# Reading a nanobody interface on a DHHA1 domain-containing protein

The starting design is a nanobody (VHH) set against a DHHA1 domain-containing protein from Streptomyces. The target sequence may represent just one domain of that protein.

Target sequence: LQAAAGLAESAKDIKGVADVTGQVPDGTTADDQRKLVLDVRGRNQGGRAAVVALFSGVNGKPLTVIATNEAARERGLMAGELVRTAAKSLGGGGGGKPDVAQGGGQNPAAVGEAVVAVERLVADTAK

Starting nanobody: QVQLVESGGGSVQAGGSLRLSCAASGVTDSIYGMGWFRQAPGKQREFVAAIDTYDGYPYYADSVKGRFTITRDNAKNTMYLQMDSLKPEDTAVYYCNAGEYFSFEPTDGYWGQGTQVTVSS

A model of the two together, with the target as the first chain:
């Protein structure tokens, strides 16, 4: 996954949490998006808490996959909750494993709002 | 490995009700999403409803919202789809699906063999 290093380098710092947000090409399968999100998560340096949220479109509808590392989960950042927050903004639902979850919605125009919602939840949870 | 067994399909007149069941067995501790898809002849398999097995959050396709209710009994690893106010357009094979993720799209994961629902006008 050649894009993973660039995504990892684009991380923002949100109260000590490395937060990666990105879009992947529309039509990317959920499996491939999960592989990419896990690759990006694995590139986080220094044991810092990491949240990786990737967004795409399938048939004109948004799809998101979010992963967290162990350090993030120790601070209460759970992939399922982050995904449900993003999916609520997208007009849909989500869920999955504690470390990787996926979701989607109806409104592709709301991806920016979903990103903000995730960032807000990260900031509120991490303190 | 997970096995899914559907039951509860059948034939009803329009306006009637059916309740589908999907029992999961095997190594189910990594199942975080369960749901129902359906396929009418000549059409692609389409999403009907799903439930997050962690906190029970349900999601419905617009075409069934308000008429169908998905629930789960965690102790029995069984998911139910209560289908009320059935329409001829609901006629399809209904497939139970389970996997590590909640999904709106036909994806990998475990699938049942399907149960036929036929709604007569």

Residues are numbered sequentially along each chain, not by an antibody scheme. Every structure here, like every gain, loss or neutral result, is a computational estimate rather than a measurement.

The nanobody sits over a glycine-rich stretch of the target, Gly92 to Gly96. Glycine has no side chain, so this surface is largely bare backbone. From CDR3, Phe102 lies on target Gly93, Gly94 and Gly95 and makes a backbone hydrogen bond to target Gln102, while Phe104 covers target Gly92, Gly93 and Gly104. In the same loop, Tyr101 meets target Arg34, Lys97, Val100 and Gln102, Glu100 rests against target Lys97, and Asp108 sits near the like charge of target Asp31.

In CDR2, Asp52 and Asp55 form salt bridges with target Arg84, and Tyr59 touches target Gly92. Tyr32 of CDR1 lies against target Gly96 and Lys97. Each step is compared with the incumbent, the best design so far.

## Step 1. Binder positions 59 and 102

Valine in place of Tyr59, with glutamine in place of Phe102, ranks lower than the starting design. The variant cannot be placed reliably on the target, so its contacts are unknown. Both swaps remove an aromatic ring from the glycine stretch, which plausibly costs packing, but their effects cannot be separated.

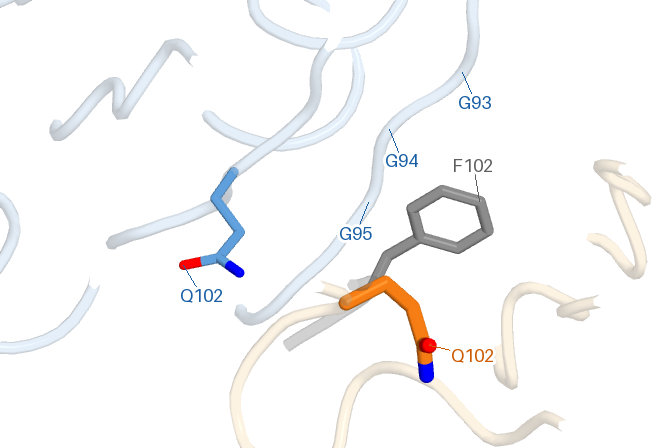
Glutamine in place of binder Phe102, overlaid on the earlier pose, with the old side chain gray, the new one orange, and target Gly93 to Gly95 and Gln102 blue. The close-ups each come from a single predicted structure, whose polar contacts are dashed; the text counts only contacts that most of the models share.

## Step 2. Binder position 102

With isoleucine in place of Phe102, predicted affinity is lower. No dependable pose emerges. Isoleucine is still hydrophobic, so the likely issue is shape: a branched side chain cannot lie along target Gly93 to Gly95 as a flat ring can.

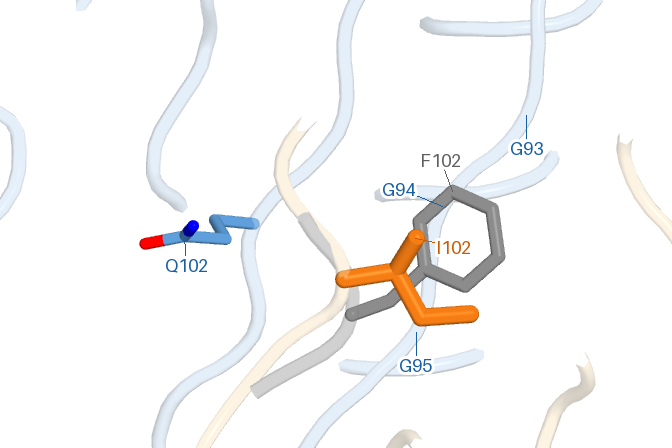
Isoleucine in place of binder Phe102, overlaid on the earlier pose beside target Gly93 to Gly95 and Gln102.

## Step 3. Binder position 52

Tryptophan in place of Asp52 is predicted to destabilize the complex. The aspartate pairs with target Arg84, whereas tryptophan is uncharged and much larger. Either the lost salt bridge or the added bulk could be responsible, and the modelled pose is too uncertain to tell.

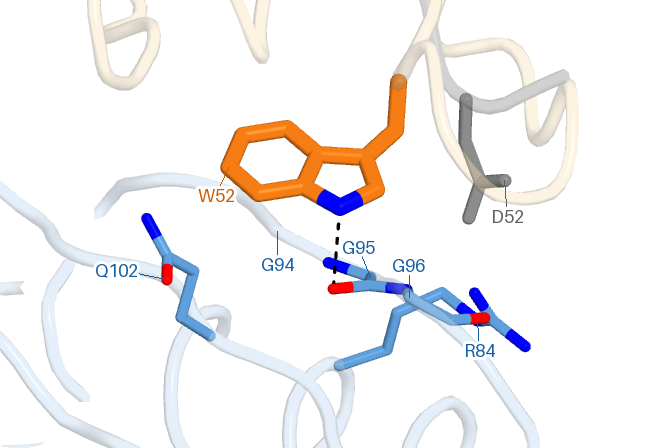
Tryptophan in place of binder Asp52, with target Arg84, Gly94 to Gly96 and Gln102.

## Step 4. Binder positions 32, 102 and 108

This step puts threonine in place of Tyr32, leucine in place of Phe102 and asparagine in place of Asp108, and the variant is predicted to bind more weakly. Its placement is unresolved. Removing the charge near target Asp31 should ease repulsion, but any such relief appears to be outweighed. Given step 2, the missing Phe102 ring is a reasonable suspect, though no swap is isolated here. The starting design remains the incumbent.

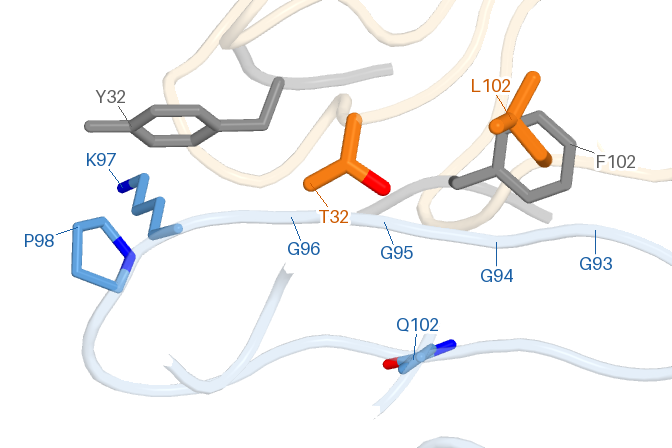
Leucine in place of binder Phe102 and threonine in place of Tyr32, with target Gly93 to Pro98 and Gln102.

## Step 5. Binder positions 104 and 108

Leucine in place of Phe104, with glutamate in place of Asp108, ranks higher and becomes the incumbent. Leu104 keeps the contact with target Gly92 but gives up Gly93 and Gly104. Glu108 has no persistent partner, so the close approach of like charges at target Asp31 is gone.

The whole nanobody also shifts. Its Asp52 gains a hydrogen bond to the backbone of target Gly96, Tyr54 meets target Pro98, and Tyr57 leans on target Arg84. Meanwhile, Glu100 leaves target Lys97 and Tyr101 leaves target Val100. The gain may reflect reduced repulsion, a better seated CDR2, or both, and neither swap can take sole credit.

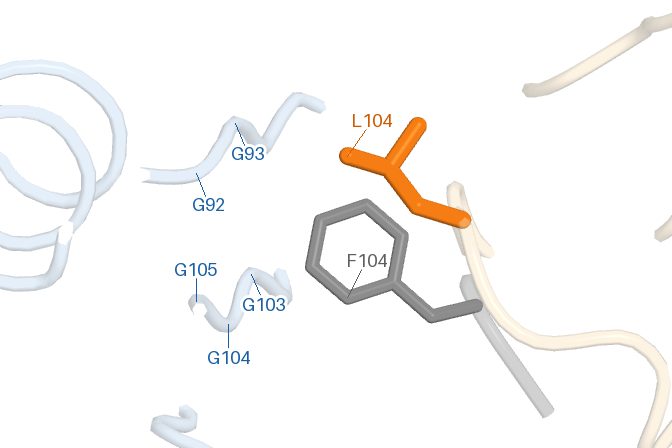
Leucine in place of binder Phe104, with target Gly92, Gly93 and Gly103 to Gly105.

## Step 6. Binder positions 55 and 102

Glutamate in place of Asp55 and isoleucine in place of Phe102 are together predicted to be deleterious. Glu55 preserves the salt bridge to target Arg84, but Ile102 reaches only target Gly94, where the ring spans Gly93 to Gly95. Binder Asp52 also loses its hydrogen bond to target Gly96, and Glu108 comes near the like charge of target Asp31. Poorer coverage of the glycines would fit step 2, although the longer acid at position 55 may contribute.

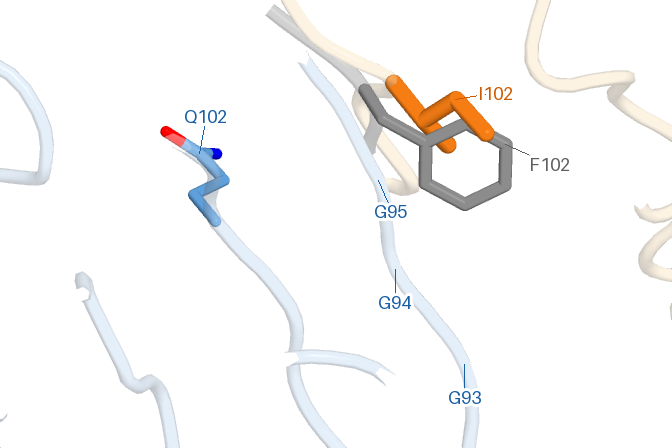
Isoleucine in place of binder Phe102, with target Gly93 to Gly95 and Gln102.

## Step 7. Binder position 101

Phenylalanine in place of Tyr101 is predicted to be roughly neutral, and the incumbent stands. The ring stays against target Arg34 but loses target Gln102, while binder Tyr59 picks up target Gly94. The swap removes only a hydroxyl group, which apparently contributes little here.

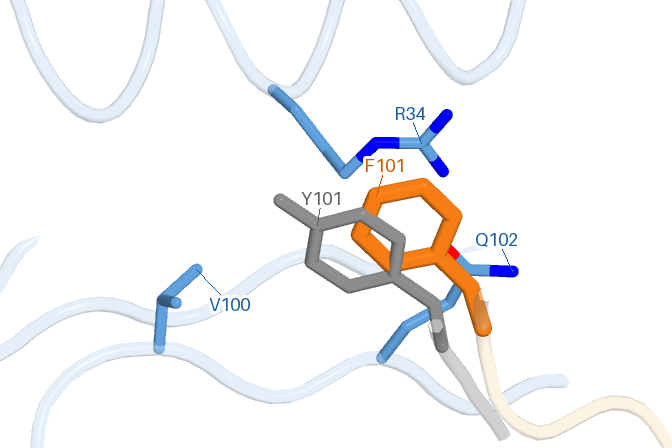
Phenylalanine in place of binder Tyr101, with target Arg34, Val100 and Gln102.

## Step 8. Binder positions 32, 57 and 101

With threonine in place of Tyr32, arginine in place of Tyr57 and phenylalanine in place of Tyr101, predicted affinity is higher. All three swaps are carried forward.

Thr32 keeps target Lys97 but no longer reaches Gly96. Phe101 touches target Arg34 and Gln102, as the tyrosine does. Arg57 still lies against target Arg84, now bringing positive charges close together, which is ordinarily unfavorable. These contacts do not explain the gain. Since the swap at 101 is about neutral alone, the benefit probably involves position 32, position 57 or the combination.

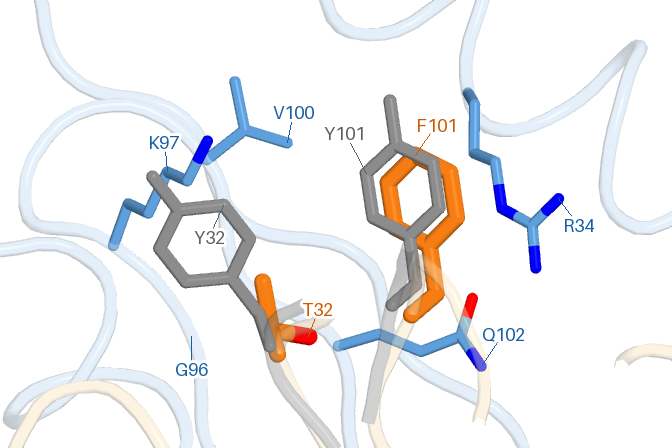
Phenylalanine in place of binder Tyr101 and threonine in place of Tyr32, with target Arg34, Gly96, Lys97, Val100 and Gln102.

## Step 9. Binder positions 57 and 59

Histidine in place of Arg57, with lysine in place of Tyr59, is predicted to destabilize the complex greatly. In the incumbent, Arg57 rests on target Arg84, while Tyr59 covers target Gly93 and hydrogen bonds to the backbone of Gly94. The variant has no trustworthy pose for comparison. A flexible, charged lysine is probably a poor substitute for a ring on bare backbone, but the histidine may share the blame.

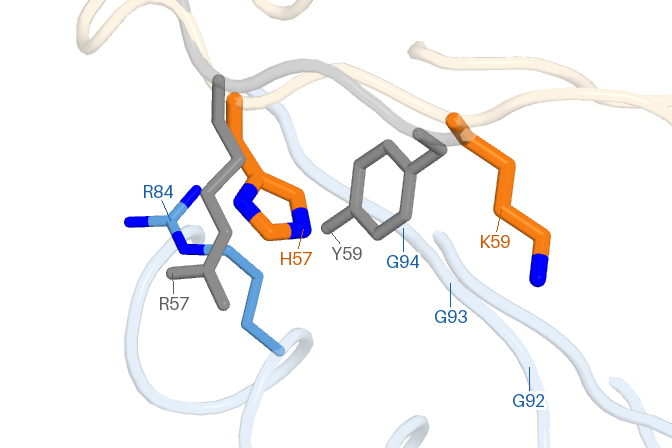
Lysine in place of binder Tyr59 and histidine in place of Arg57, with target Arg84 and Gly92 to Gly94.

## Step 10. Binder position 102

Threonine in place of Phe102 ranks far lower than the incumbent. Where this variant sits is uncertain. Threonine is branched like isoleucine but smaller and more polar, so it presumably replaces little of the ring's contact with target Gly93 to Gly95. The backbone hydrogen bond to target Gln102 needs no particular side chain in principle, yet the ring may help hold it in position.

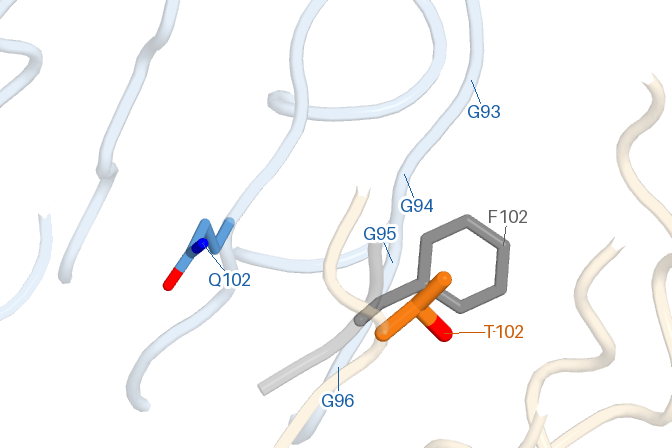
Threonine in place of binder Phe102, with target Gly93 to Gly96 and Gln102.

## Step 11. Binder position 33

Alanine in place of Gly33 is predicted to be beneficial, and this variant takes over as the incumbent. Neither residue makes lasting contact with the target, and the changes appear elsewhere. Binder Asp29 gains a backbone hydrogen bond to target Lys97, Arg57 forms a salt bridge with target Glu81, and Tyr59 reaches target Gly92. In exchange, Asp52 leaves target Gly95, Tyr54 leaves target Lys97, and Tyr59 loses its hydrogen bond to target Gly94.

Alanine restricts the backbone more than glycine does and adds a methyl group. It may therefore act indirectly, by steadying or repositioning the binding loops.

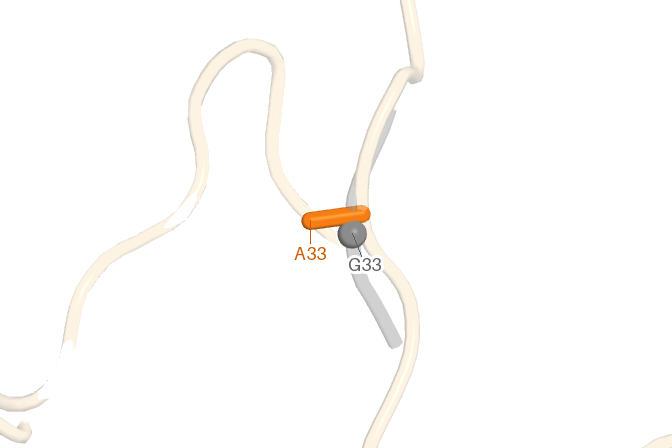
Alanine in place of binder Gly33, with no target residue near enough to be drawn.

## Step 12. Binder positions 32 and 102

With serine in place of Thr32 and serine in place of Phe102, the nanobody is predicted to bind much more weakly. The incumbent's Thr32 touches target Lys97 and its Phe102 covers target Gly93 and Gly94, but the serines cannot be located with confidence. A small polar residue at 102 echoes step 10 and could account for the drop, leaving the effect of Ser32 unknown.

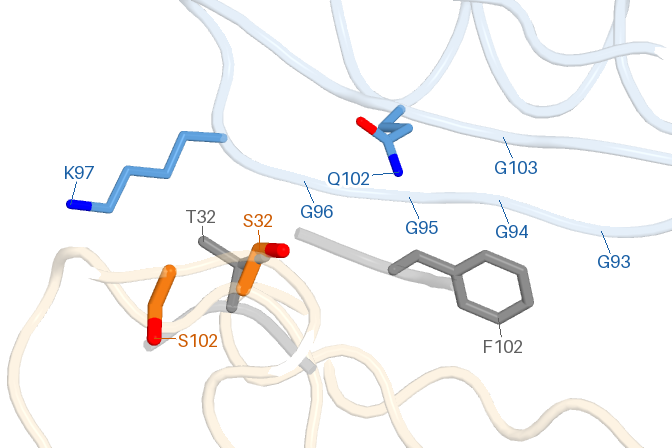
Serines in place of binder Phe102 and Thr32, overlaid on the earlier pose beside target Gly93 to Lys97, Gln102 and Gly103.

## Step 13. Binder position 55

Asparagine in place of Asp55 makes predicted affinity far lower. Asp55 forms a salt bridge with target Arg84 while lying near the like charge of target Glu81, and Asn55 only grazes both. Because the swap keeps nearly the same size and shape, it is a clean test of charge. The attraction to Arg84 appears to be worth much more than relief from Glu81.

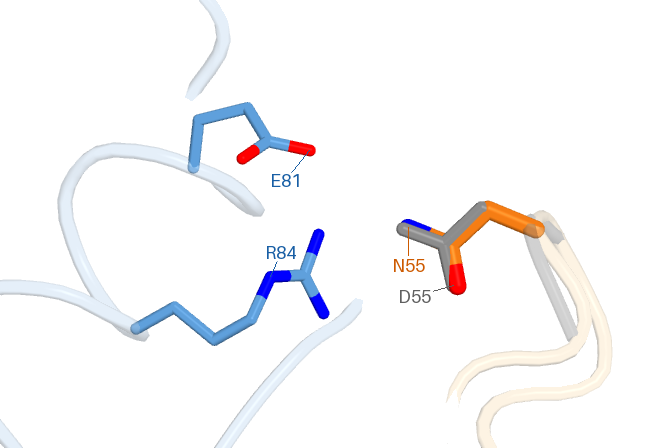
Asparagine in place of binder Asp55, with target Glu81 and Arg84.

## Step 14. Binder position 104

Isoleucine in place of Leu104 is predicted to be strongly deleterious. Leucine merely brushes target Gly104, Gly105 and Gln106, and isoleucine is similarly light against target Lys61, Gly105 and Gln106. The clearer change is next door, where binder Glu105 loses its salt bridge to target Lys61. Isoleucine branches closer to the backbone, which may reshape CDR3 enough to pull that pair apart.

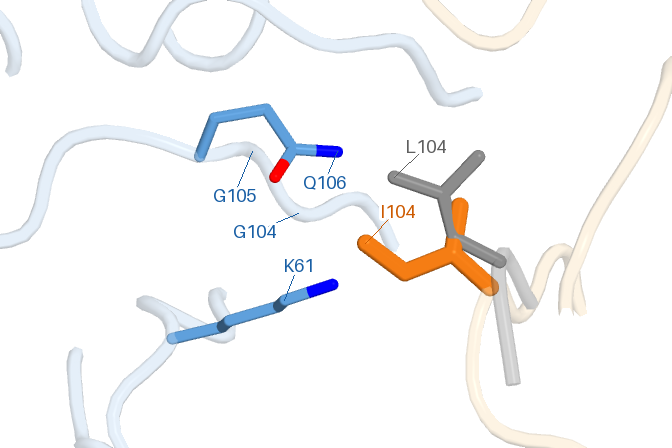
Isoleucine in place of binder Leu104, with target Lys61, Gly104, Gly105 and Gln106.

## Step 15. Binder positions 32, 102 and 103

A variant with tyrosine in place of Thr32, isoleucine in place of Phe102 and asparagine in place of Ser103 ranks far lower. It yields no reliable pose. In the incumbent, Thr32 meets target Lys97, Phe102 lies on target Gly93 and Gly94, and Ser103 hardly reaches target Gln102. Isoleucine at 102 is unfavorable alone in step 2 and probably contributes again, though the other swaps may add to the loss.

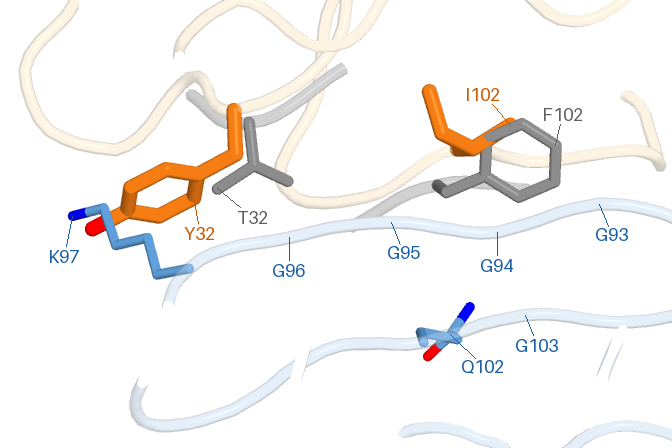
Isoleucine in place of binder Phe102 and tyrosine in place of Thr32, overlaid on the earlier pose beside target Gly93 to Lys97, Gln102 and Gly103.

## The resulting design

The best design overall is the incumbent from step 11, which ranks far higher than the start and has a confidently predicted interface. It carries Leu104 and Glu108 from step 5, Thr32, Arg57 and Phe101 from step 8, and Ala33 from step 11.

Final nanobody: QVQLVESGGGSVQAGGSLRLSCAASGVTDSITAMGWFRQAPGKQREFVAAIDTYDGRPYYADSVKGRFTITRDNAKNTMYLQMDSLKPEDTAVYYCNAGEFFSLEPTEGYWGQGTQVTVSS

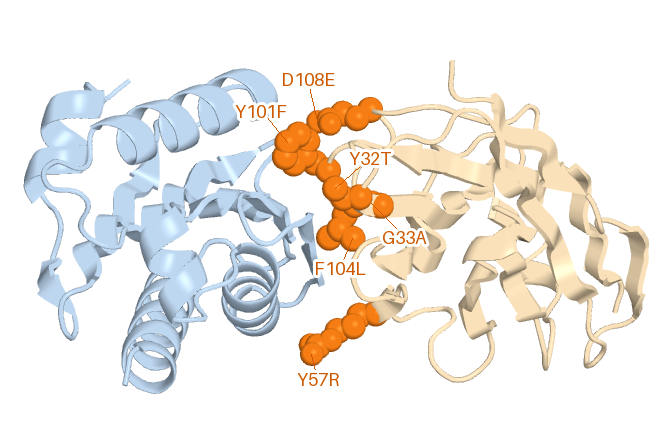
The whole final complex, with the target pale blue, the binder pale orange and the side chains that differ from the start as orange spheres.

## What this target wants from a binder

The predictions favor a flat aromatic side chain over the target's glycine-rich strand. Binder Phe102 fills that role, and every variant lacking it ranks lower, including those with isoleucine or threonine as the only swap. Tyr59 covers neighboring target Gly92 and Gly93, though it is never tested alone. At binder position 101, against target Arg34, phenylalanine and tyrosine serve about equally well.

Around that center, the predictions favor complementary charges. Binder Asp52 and Asp55 pair with target Arg84, with the clearest evidence for charge at position 55. In the final model, Arg57 also pairs with target Glu81, Glu105 with target Lys61, and Glu108 with target Arg34.

Positions with little direct contact matter too, probably through loop shape: alanine is preferred to glycine at binder position 33, and leucine to isoleucine at 104. On these predictions, the swaps to avoid are aliphatic or small polar residues at 102, a bulky uncharged residue at 52, loss of the negative charge at 55, and isoleucine's early branch at 104.